Thioredoxin is a small redox protein that reduces disulfide bonds in other proteins through a pair of active-site cysteines. The site considered here consists mostly of loops at and beside that active site, and the binder is a nanobody. Structures and binding effects alike are computed, and none has been tested by experiment.

Target sequence: MAHKAIELTDANFEEIINSDKPVLVDFWAEWCGPCRMVGPVVEELAGDYEGRVVVGKVDVDANPQTSAKFGIRSIPTLLVFKNGQVVDKQVGAVPKNVLAQKLDGQLA

Starting nanobody sequence: QLQLVESGGGLVQAGGSMRLSCAASRNIIDYIVGWHRQAPGKQRELVAKIEYTVPGYADSVKGRFTISRDNTKNTVYLQMNSLKVEDTAVYYCAALSLGSGDLYWGQGTQVTVSS

A model of the two together, with the target as the first chain:
Amino acid sequence: MAHKAIELTDANFEEIINSDKPVLVDFWAEWCGPCRMVGPVVEELAGDYEGRVVVGKVDVDANPQTSAKFGIRSIPTLLVFKNGQVVDKQVGAVPKNVLAQKLDGQLA
Amino acid sequence: QLQLVESGGGLVQAGGSMRLSCAASRNIIDYIVGWHRQAPGKQRELVAKIEYTVPGYADSVKGRFTISRDNTKNTVYLQMNSLKVEDTAVYYCAALSLGSGDLYWGQGTQVTVSS
Repeated sequence: MAHKAIELTDANFEEIINSDKPVLVDFWAEWCGPCRMVGPVVEELAGDYEGRVVVGKVDVDANPQTSAKFGIRSIPTLLVFKNGQVVDKQVGAVPKNVLAQKLDGQLA
Repeated sequence: QLQLVESGGGLVQAGGSMRLSCAASRNIIDYIVGWHRQAPGKQRELVAKIEYTVPGYADSVKGRFTISRDNTKNTVYLQMNSLKVEDTAVYYCAALSLGSGDLYWGQGTQVTVSS
């Protein structure tokens, strides 16, 4: 599968969320069952919104600083950023259309 | 509000064994519990997990490490055998709720394997 979502890390997170486009970030871990359901949805959204929304993933096992900074207490959690600030949040696995509606709201 | 406290770390010679314990402040039967480690200059990585009675291991520790749980004591163990210098790391216990996805981390315990 071609990966359109960007790998976000403690090293590159700040640069990416300060994009002039909305940024969707999926906080996940390999051992998390529901996270595996959301991952493919996030990859689809990366394709659907290419050029309009930056889509990234943070592995919370590998990136404790980013997870702590945003108070990630459960996974999966998805955050939507605009200009470096959290403007929307989804806790738990949800259907693609729920996430798409959140992104569309930030593009209007 | 789940608290996790790791214990059992310390200094051990290569080829030796050590058992880590992760004591939870309450019942953890409905959690996946994982042992992670972070070596100096490396990313933190999952080395073993247990979901109910089913263990899983990273390739680097298969056959040497065994994870187990005692739900009557709210405790998860990591038995580490045939230790190598590259197993040197801070070891963290984590618990992931099967229902809510809530994720809790312990503070870590240092394991140092000397040659």

Residues are numbered sequentially along each chain, not by an antibody scheme. In the starting model, the target's Trp31 is surrounded by the nanobody's Ile32 (CDR1), His36 and Leu46 (framework), and Ala94, Leu96 and Leu103 (CDR3). Further framework contacts reach the target's Asp61, Ala62 and Pro64, while the CDR3 backbone pairs with that of target Arg73 and Ile75. Each step is made on, and compared with, the current lead, the best design up to that point.

## Step 1: L96I

The CDR3 mutation L96I underperforms the starting design in silico and is not kept. Leu96 rests against the target's Trp31, Cys32 and Ile75, whereas the isoleucine variant cannot be placed reliably. Both side chains are hydrophobic and equal in size, so branching nearer the backbone probably fits this spot less well.

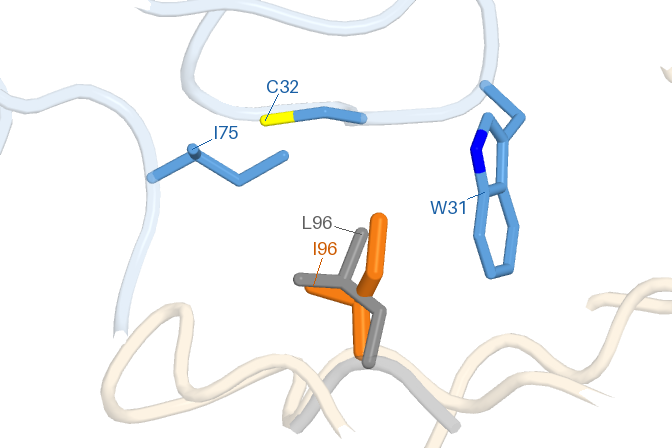
L96I is shown with the old side chain in gray, the new one in orange, and target residues Trp31, Cys32 and Ile75 in blue. In every panel, a dashed line is a polar contact in that particular model; the discussion ignores those that don't recur across predictions.

## Step 2: I32V

With I32V in CDR1, the nanobody outperforms the starting design in silico and becomes the current lead. Valine packs against the target's Trp31, as isoleucine does. It remains branched and nonpolar but is one carbon smaller, which may let the indole ring settle more comfortably among its neighbors.

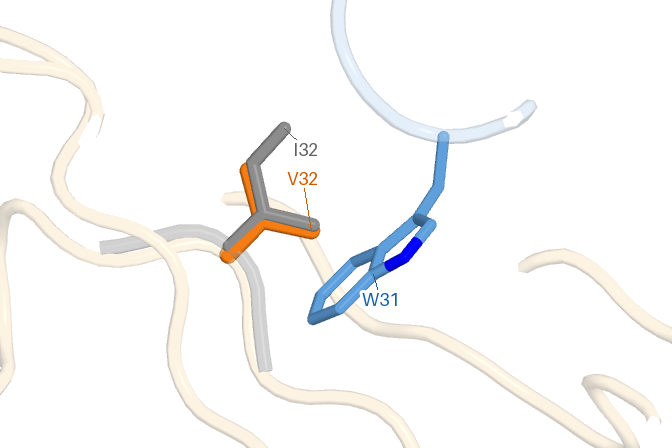
I32V is shown beside the target's Trp31.

## Step 3: Y31H

Y31H, also in CDR1, performs on a par with the current lead and is not adopted. Neither the nanobody's Tyr31 nor the histidine replacing it holds a lasting contact with thioredoxin, consistent with a position that accepts either ring.

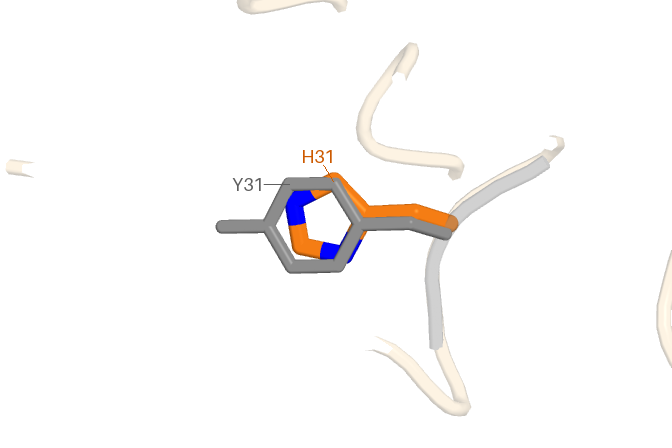
Y31H is shown with no target residue near enough to draw.

## Step 4: L98I

The L98I variant outperforms the current lead in silico, so this mutation is carried forward with I32V. Position 98 lies in CDR3 but engages the target steadily with neither side chain, and the contacts therefore leave the gain unexplained. An influence on the shape of the loop is one possibility.

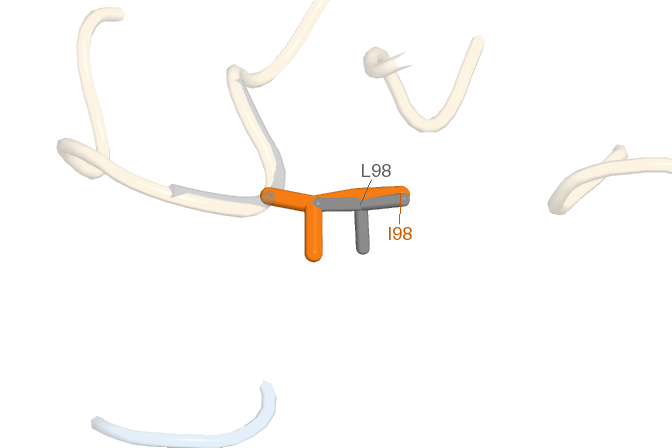
L98I appears without target residues, none being close enough.

## Step 5: G101N

Introducing G101N into CDR3 makes the design underperform by a wide margin in silico, and glycine stays. Asparagine preserves the backbone hydrogen bond to the target's Ile75 and adds packing against target Pro34. The added contact evidently does not compensate for some other cost, perhaps crowding or strain in a backbone conformation that glycine adopts more easily.

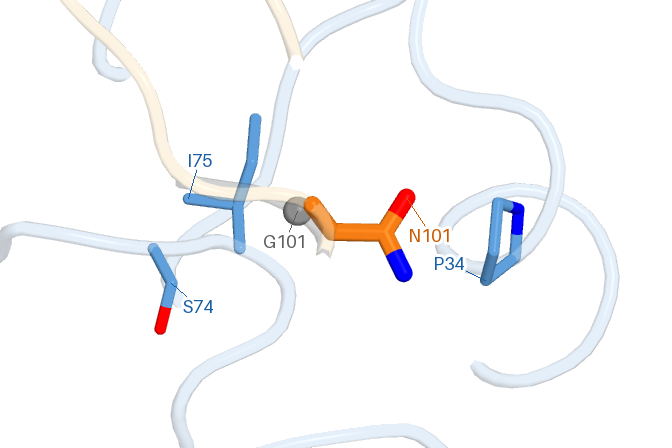
G101N is shown with the target's Pro34, Ser74 and Ile75.

## Step 6: A94M

A94M, in CDR3, severely underperforms the current lead in silico and is discarded. The methyl group of Ala94 lies against the target's Trp31, and with methionine the model finds no dependable arrangement of the complex. The longer side chain probably needs space that the tryptophan occupies.

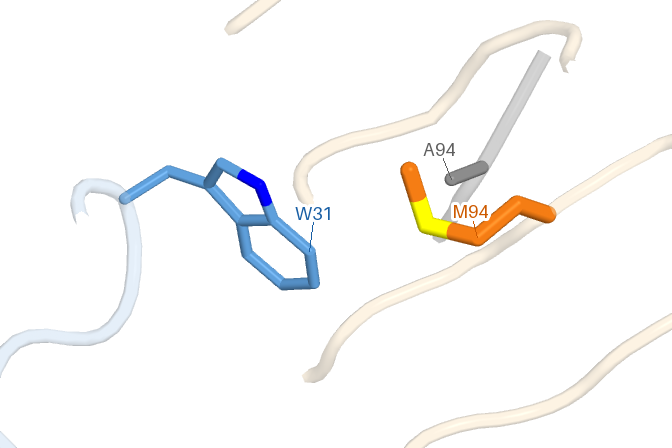
A94M is shown next to Trp31 of the target.

## Step 7: D102S

The CDR3 mutation D102S leaves predicted performance essentially unchanged, and the lead retains Asp102. Aspartate and serine both only graze the target's Arg73 and Ser74. Despite the nearby arginine, the negative charge appears to contribute little.

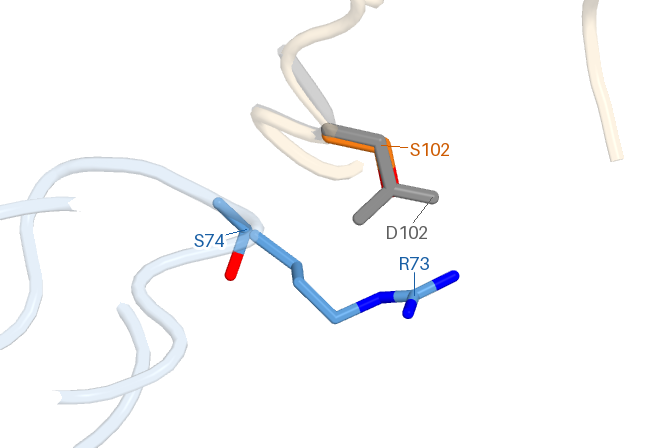
D102S is shown with target residues Arg73 and Ser74.

## Step 8: L103Y

With L103Y in CDR3, the design greatly underperforms in silico and is set aside. Leu103 packs against the target's Trp31 and forms a backbone hydrogen bond with its Arg73. Tyrosine keeps that bond, contacts target Val60, Ile72, Arg73, Ser74 and Ile75, and hydrogen-bonds to the Ile72 backbone. However, it no longer meets Trp31, and the nanobody's Leu46 loses that contact too. The new interactions seem a poor exchange for enclosing the tryptophan.

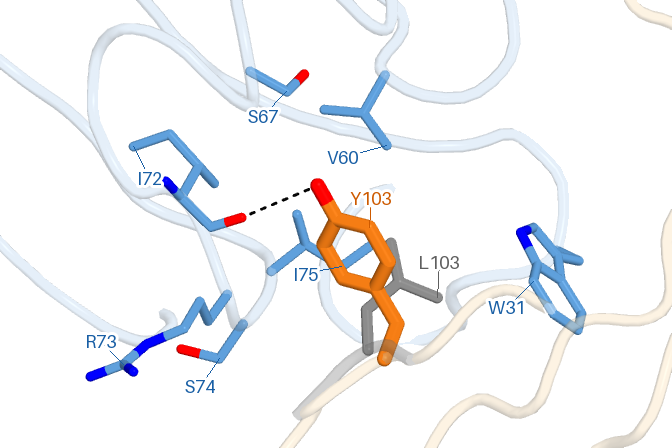
L103Y is shown among the target's Trp31, Val60, Ser67, Ile72, Arg73, Ser74 and Ile75.

## Step 9: A94S

A94S underperforms the current lead in silico, so alanine remains. Serine still touches the target's Trp31, but it brings a hydroxyl into largely nonpolar surroundings, where shedding water is likely to be costly. Together with the methionine result, this suggests that position 94 needs to be both small and nonpolar.

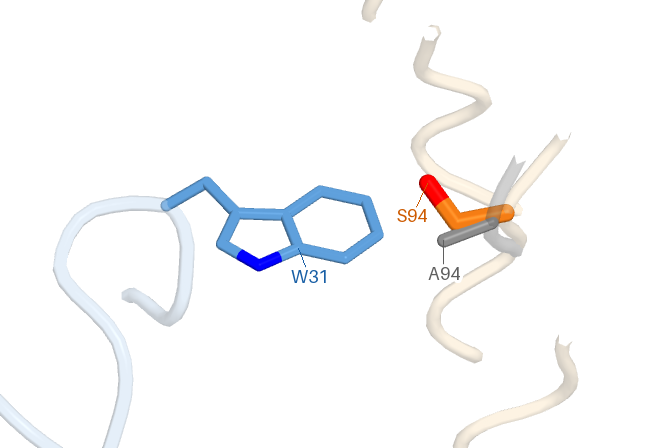
A94S is drawn alongside the target's Trp31.

## Step 10: Y52G

In CDR2, Y52G yields a variant that outperforms the current lead in silico, and the mutation joins I32V/L98I. Neither tyrosine nor glycine makes a persistent target contact here, so the interface offers no direct explanation. Removing the ring or freeing the backbone might help the neighboring loops settle.

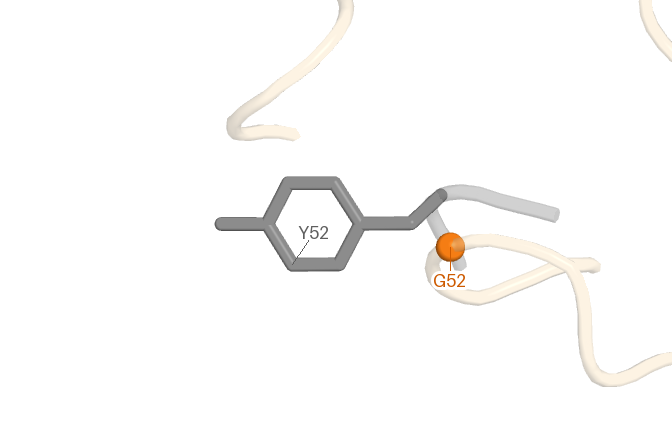
Y52G is shown with no target residue within drawing range.

## Step 11: V32P

V32P underperforms heavily in silico, and the lead keeps valine. Val32 sits against the target's Trp31, whereas the placement of the proline variant is uncertain. Proline is also small and nonpolar, but it restricts the backbone and lacks an amide hydrogen, so it may distort a segment that accommodates both valine and isoleucine.

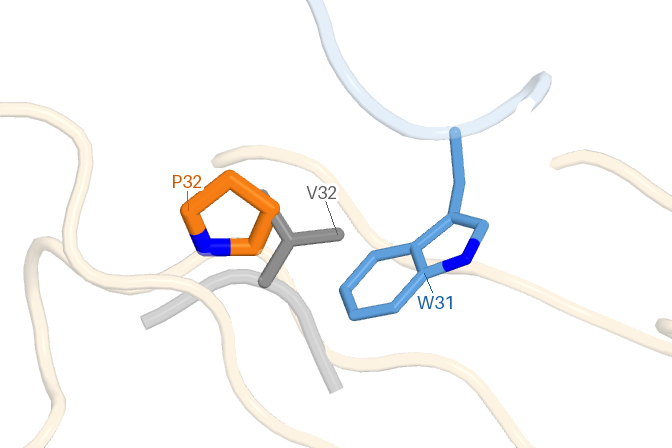
V32P is shown together with target Trp31.

## Step 12: I28T

The I28T variant roughly matches the current lead in silico and is not carried forward. This CDR1 position has no stable contact with thioredoxin before or after the mutation, which may be why a smaller, more polar residue is tolerated.

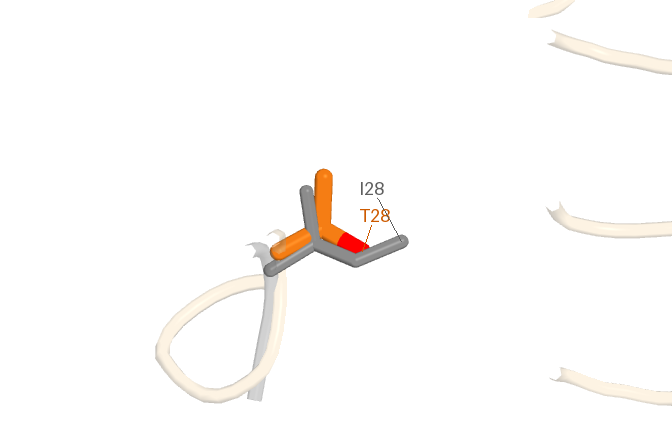
I28T is pictured with no target residue close enough to include.

## Step 13: L96E

A design carrying L96E underperforms the current lead drastically in silico and is dropped. Leucine's packing against the target's Trp31, Cys32 and Ile75 gives way to a complex that cannot be modeled with confidence. Burying a carboxylate against this nonpolar patch would be expected to cost hydration without providing a compensating charge.

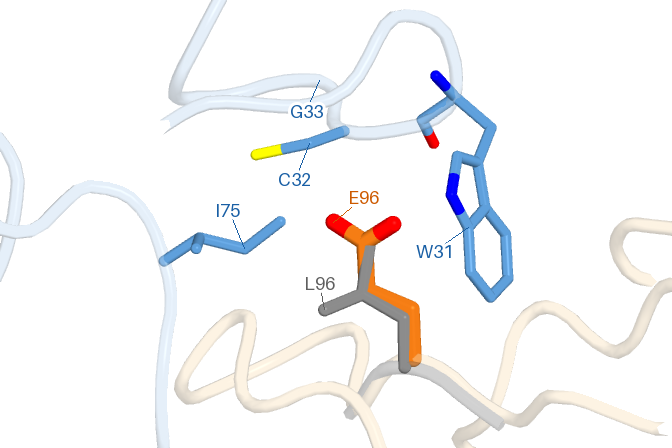
L96E, laid onto the earlier design's pose, is shown with target Trp31, Cys32, Gly33 and Ile75.

## Step 14: L103Y

L103Y, now made on a lead that includes Y52G, again underperforms by a large margin in silico and is not kept. Tyrosine trades leucine's contact with target Trp31 for Val60 and the stretch from Ile72 to Ile75, adding the hydrogen bond to the Ile72 backbone and retaining the one to Arg73. This time the nanobody's Leu46 loses no contact, which points to the change at position 103 itself as the likelier cause.

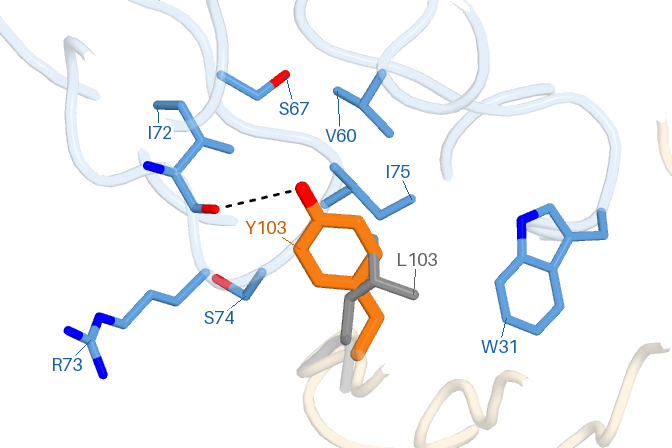
L103Y is drawn with target Trp31, Val60, Ser67 and Ile72 through Ile75.

## Step 15: S100N

With S100N in CDR3, computed performance stays about level, and the lead is unchanged. Either residue merely brushes the target's Ser74, so swapping one small polar side chain for another at this edge seems to matter little.

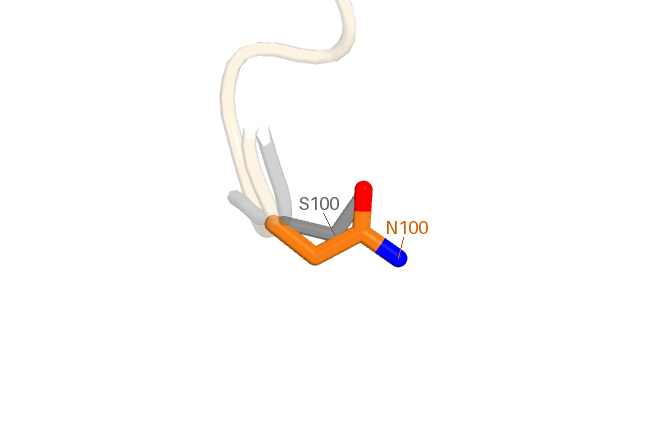
S100N is shown without target residues, as none is near enough to draw.

## Step 16: L96Y

The L96Y variant strongly underperforms in silico, leaving leucine in place. Tyrosine maintains the contacts with target Trp31, Cys32 and Ile75, reaches Pro34, and hydrogen-bonds to the Ile75 backbone, while the nanobody's Leu103 gains packing against Ile75. These additions do not account for the decline. Considered with isoleucine and glutamate, the result suggests that the site suits leucine's particular shape and nonpolar character, and takes a bulky ring only with strain.

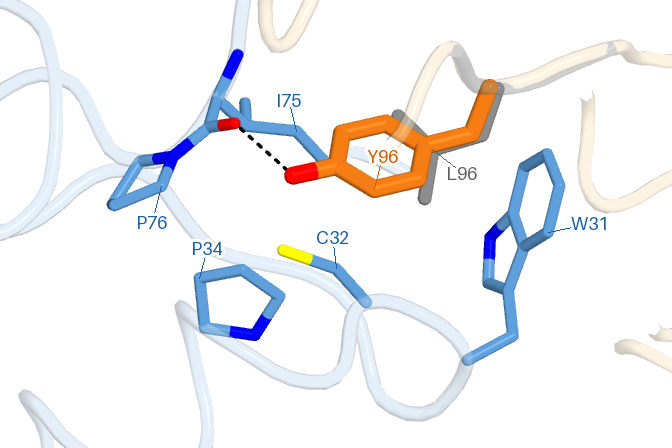
L96Y is shown with the target's Trp31, Cys32, Pro34, Ile75 and Pro76.

## The resulting design and the target's preferences

The best design of the series carries I32V/Y52G/L98I and far outperforms the starting nanobody in silico.

Its sequence is: QLQLVESGGGLVQAGGSMRLSCAASRNIIDYVVGWHRQAPGKQRELVAKIEGTVPGYADSVKGRFTISRDNTKNTVYLQMNSLKVEDTAVYYCAALSIGSGDLYWGQGTQVTVSS

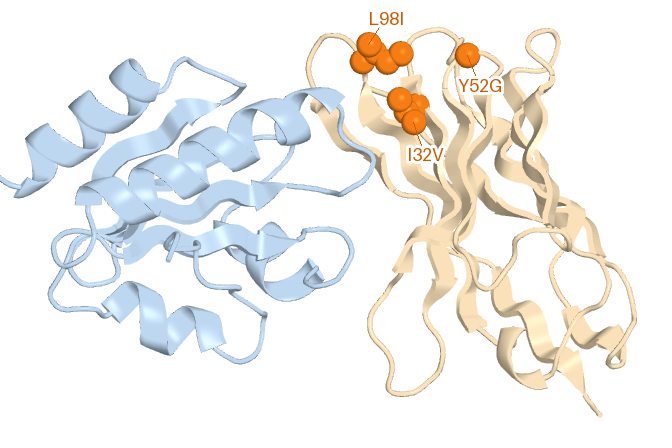
The whole final complex is shown with thioredoxin in pale blue, the nanobody in pale orange, and the side chains changed by I32V/Y52G/L98I as orange spheres.

The interface is predicted with confidence and centers on the target's Trp31, enclosed by the nanobody's Val32, His36, Leu46, Ala94, Leu96 and Leu103. Binder Gly101 and Leu103 form backbone hydrogen bonds with target Ile75 and Arg73, respectively. In the framework, His36 hydrogen-bonds to target Asp61, Arg44 bonds to that residue's backbone and lies against target Pro64, and Gln43 and Leu46 touch target Ala62 and Glu30, respectively. These framework positions are not varied, so their preferences remain unknown.

The predictions favor closely fitted aliphatic side chains around the tryptophan: valine at binder position 32, alanine at 94, and leucine at 96 and 103, together with glycine at 101. Away from direct contact, they also prefer Gly52 and Ile98, and are indifferent to the substitutions tried at 28, 31, 100 and 102. They disfavor proline at 32, bulk or polarity at 94, isoleucine or a negative charge at 96, asparagine at 101, and tyrosine in place of either interface leucine. On this target, preserving the nonpolar fit around Trp31 is predicted to matter more than gaining contacts with larger side chains.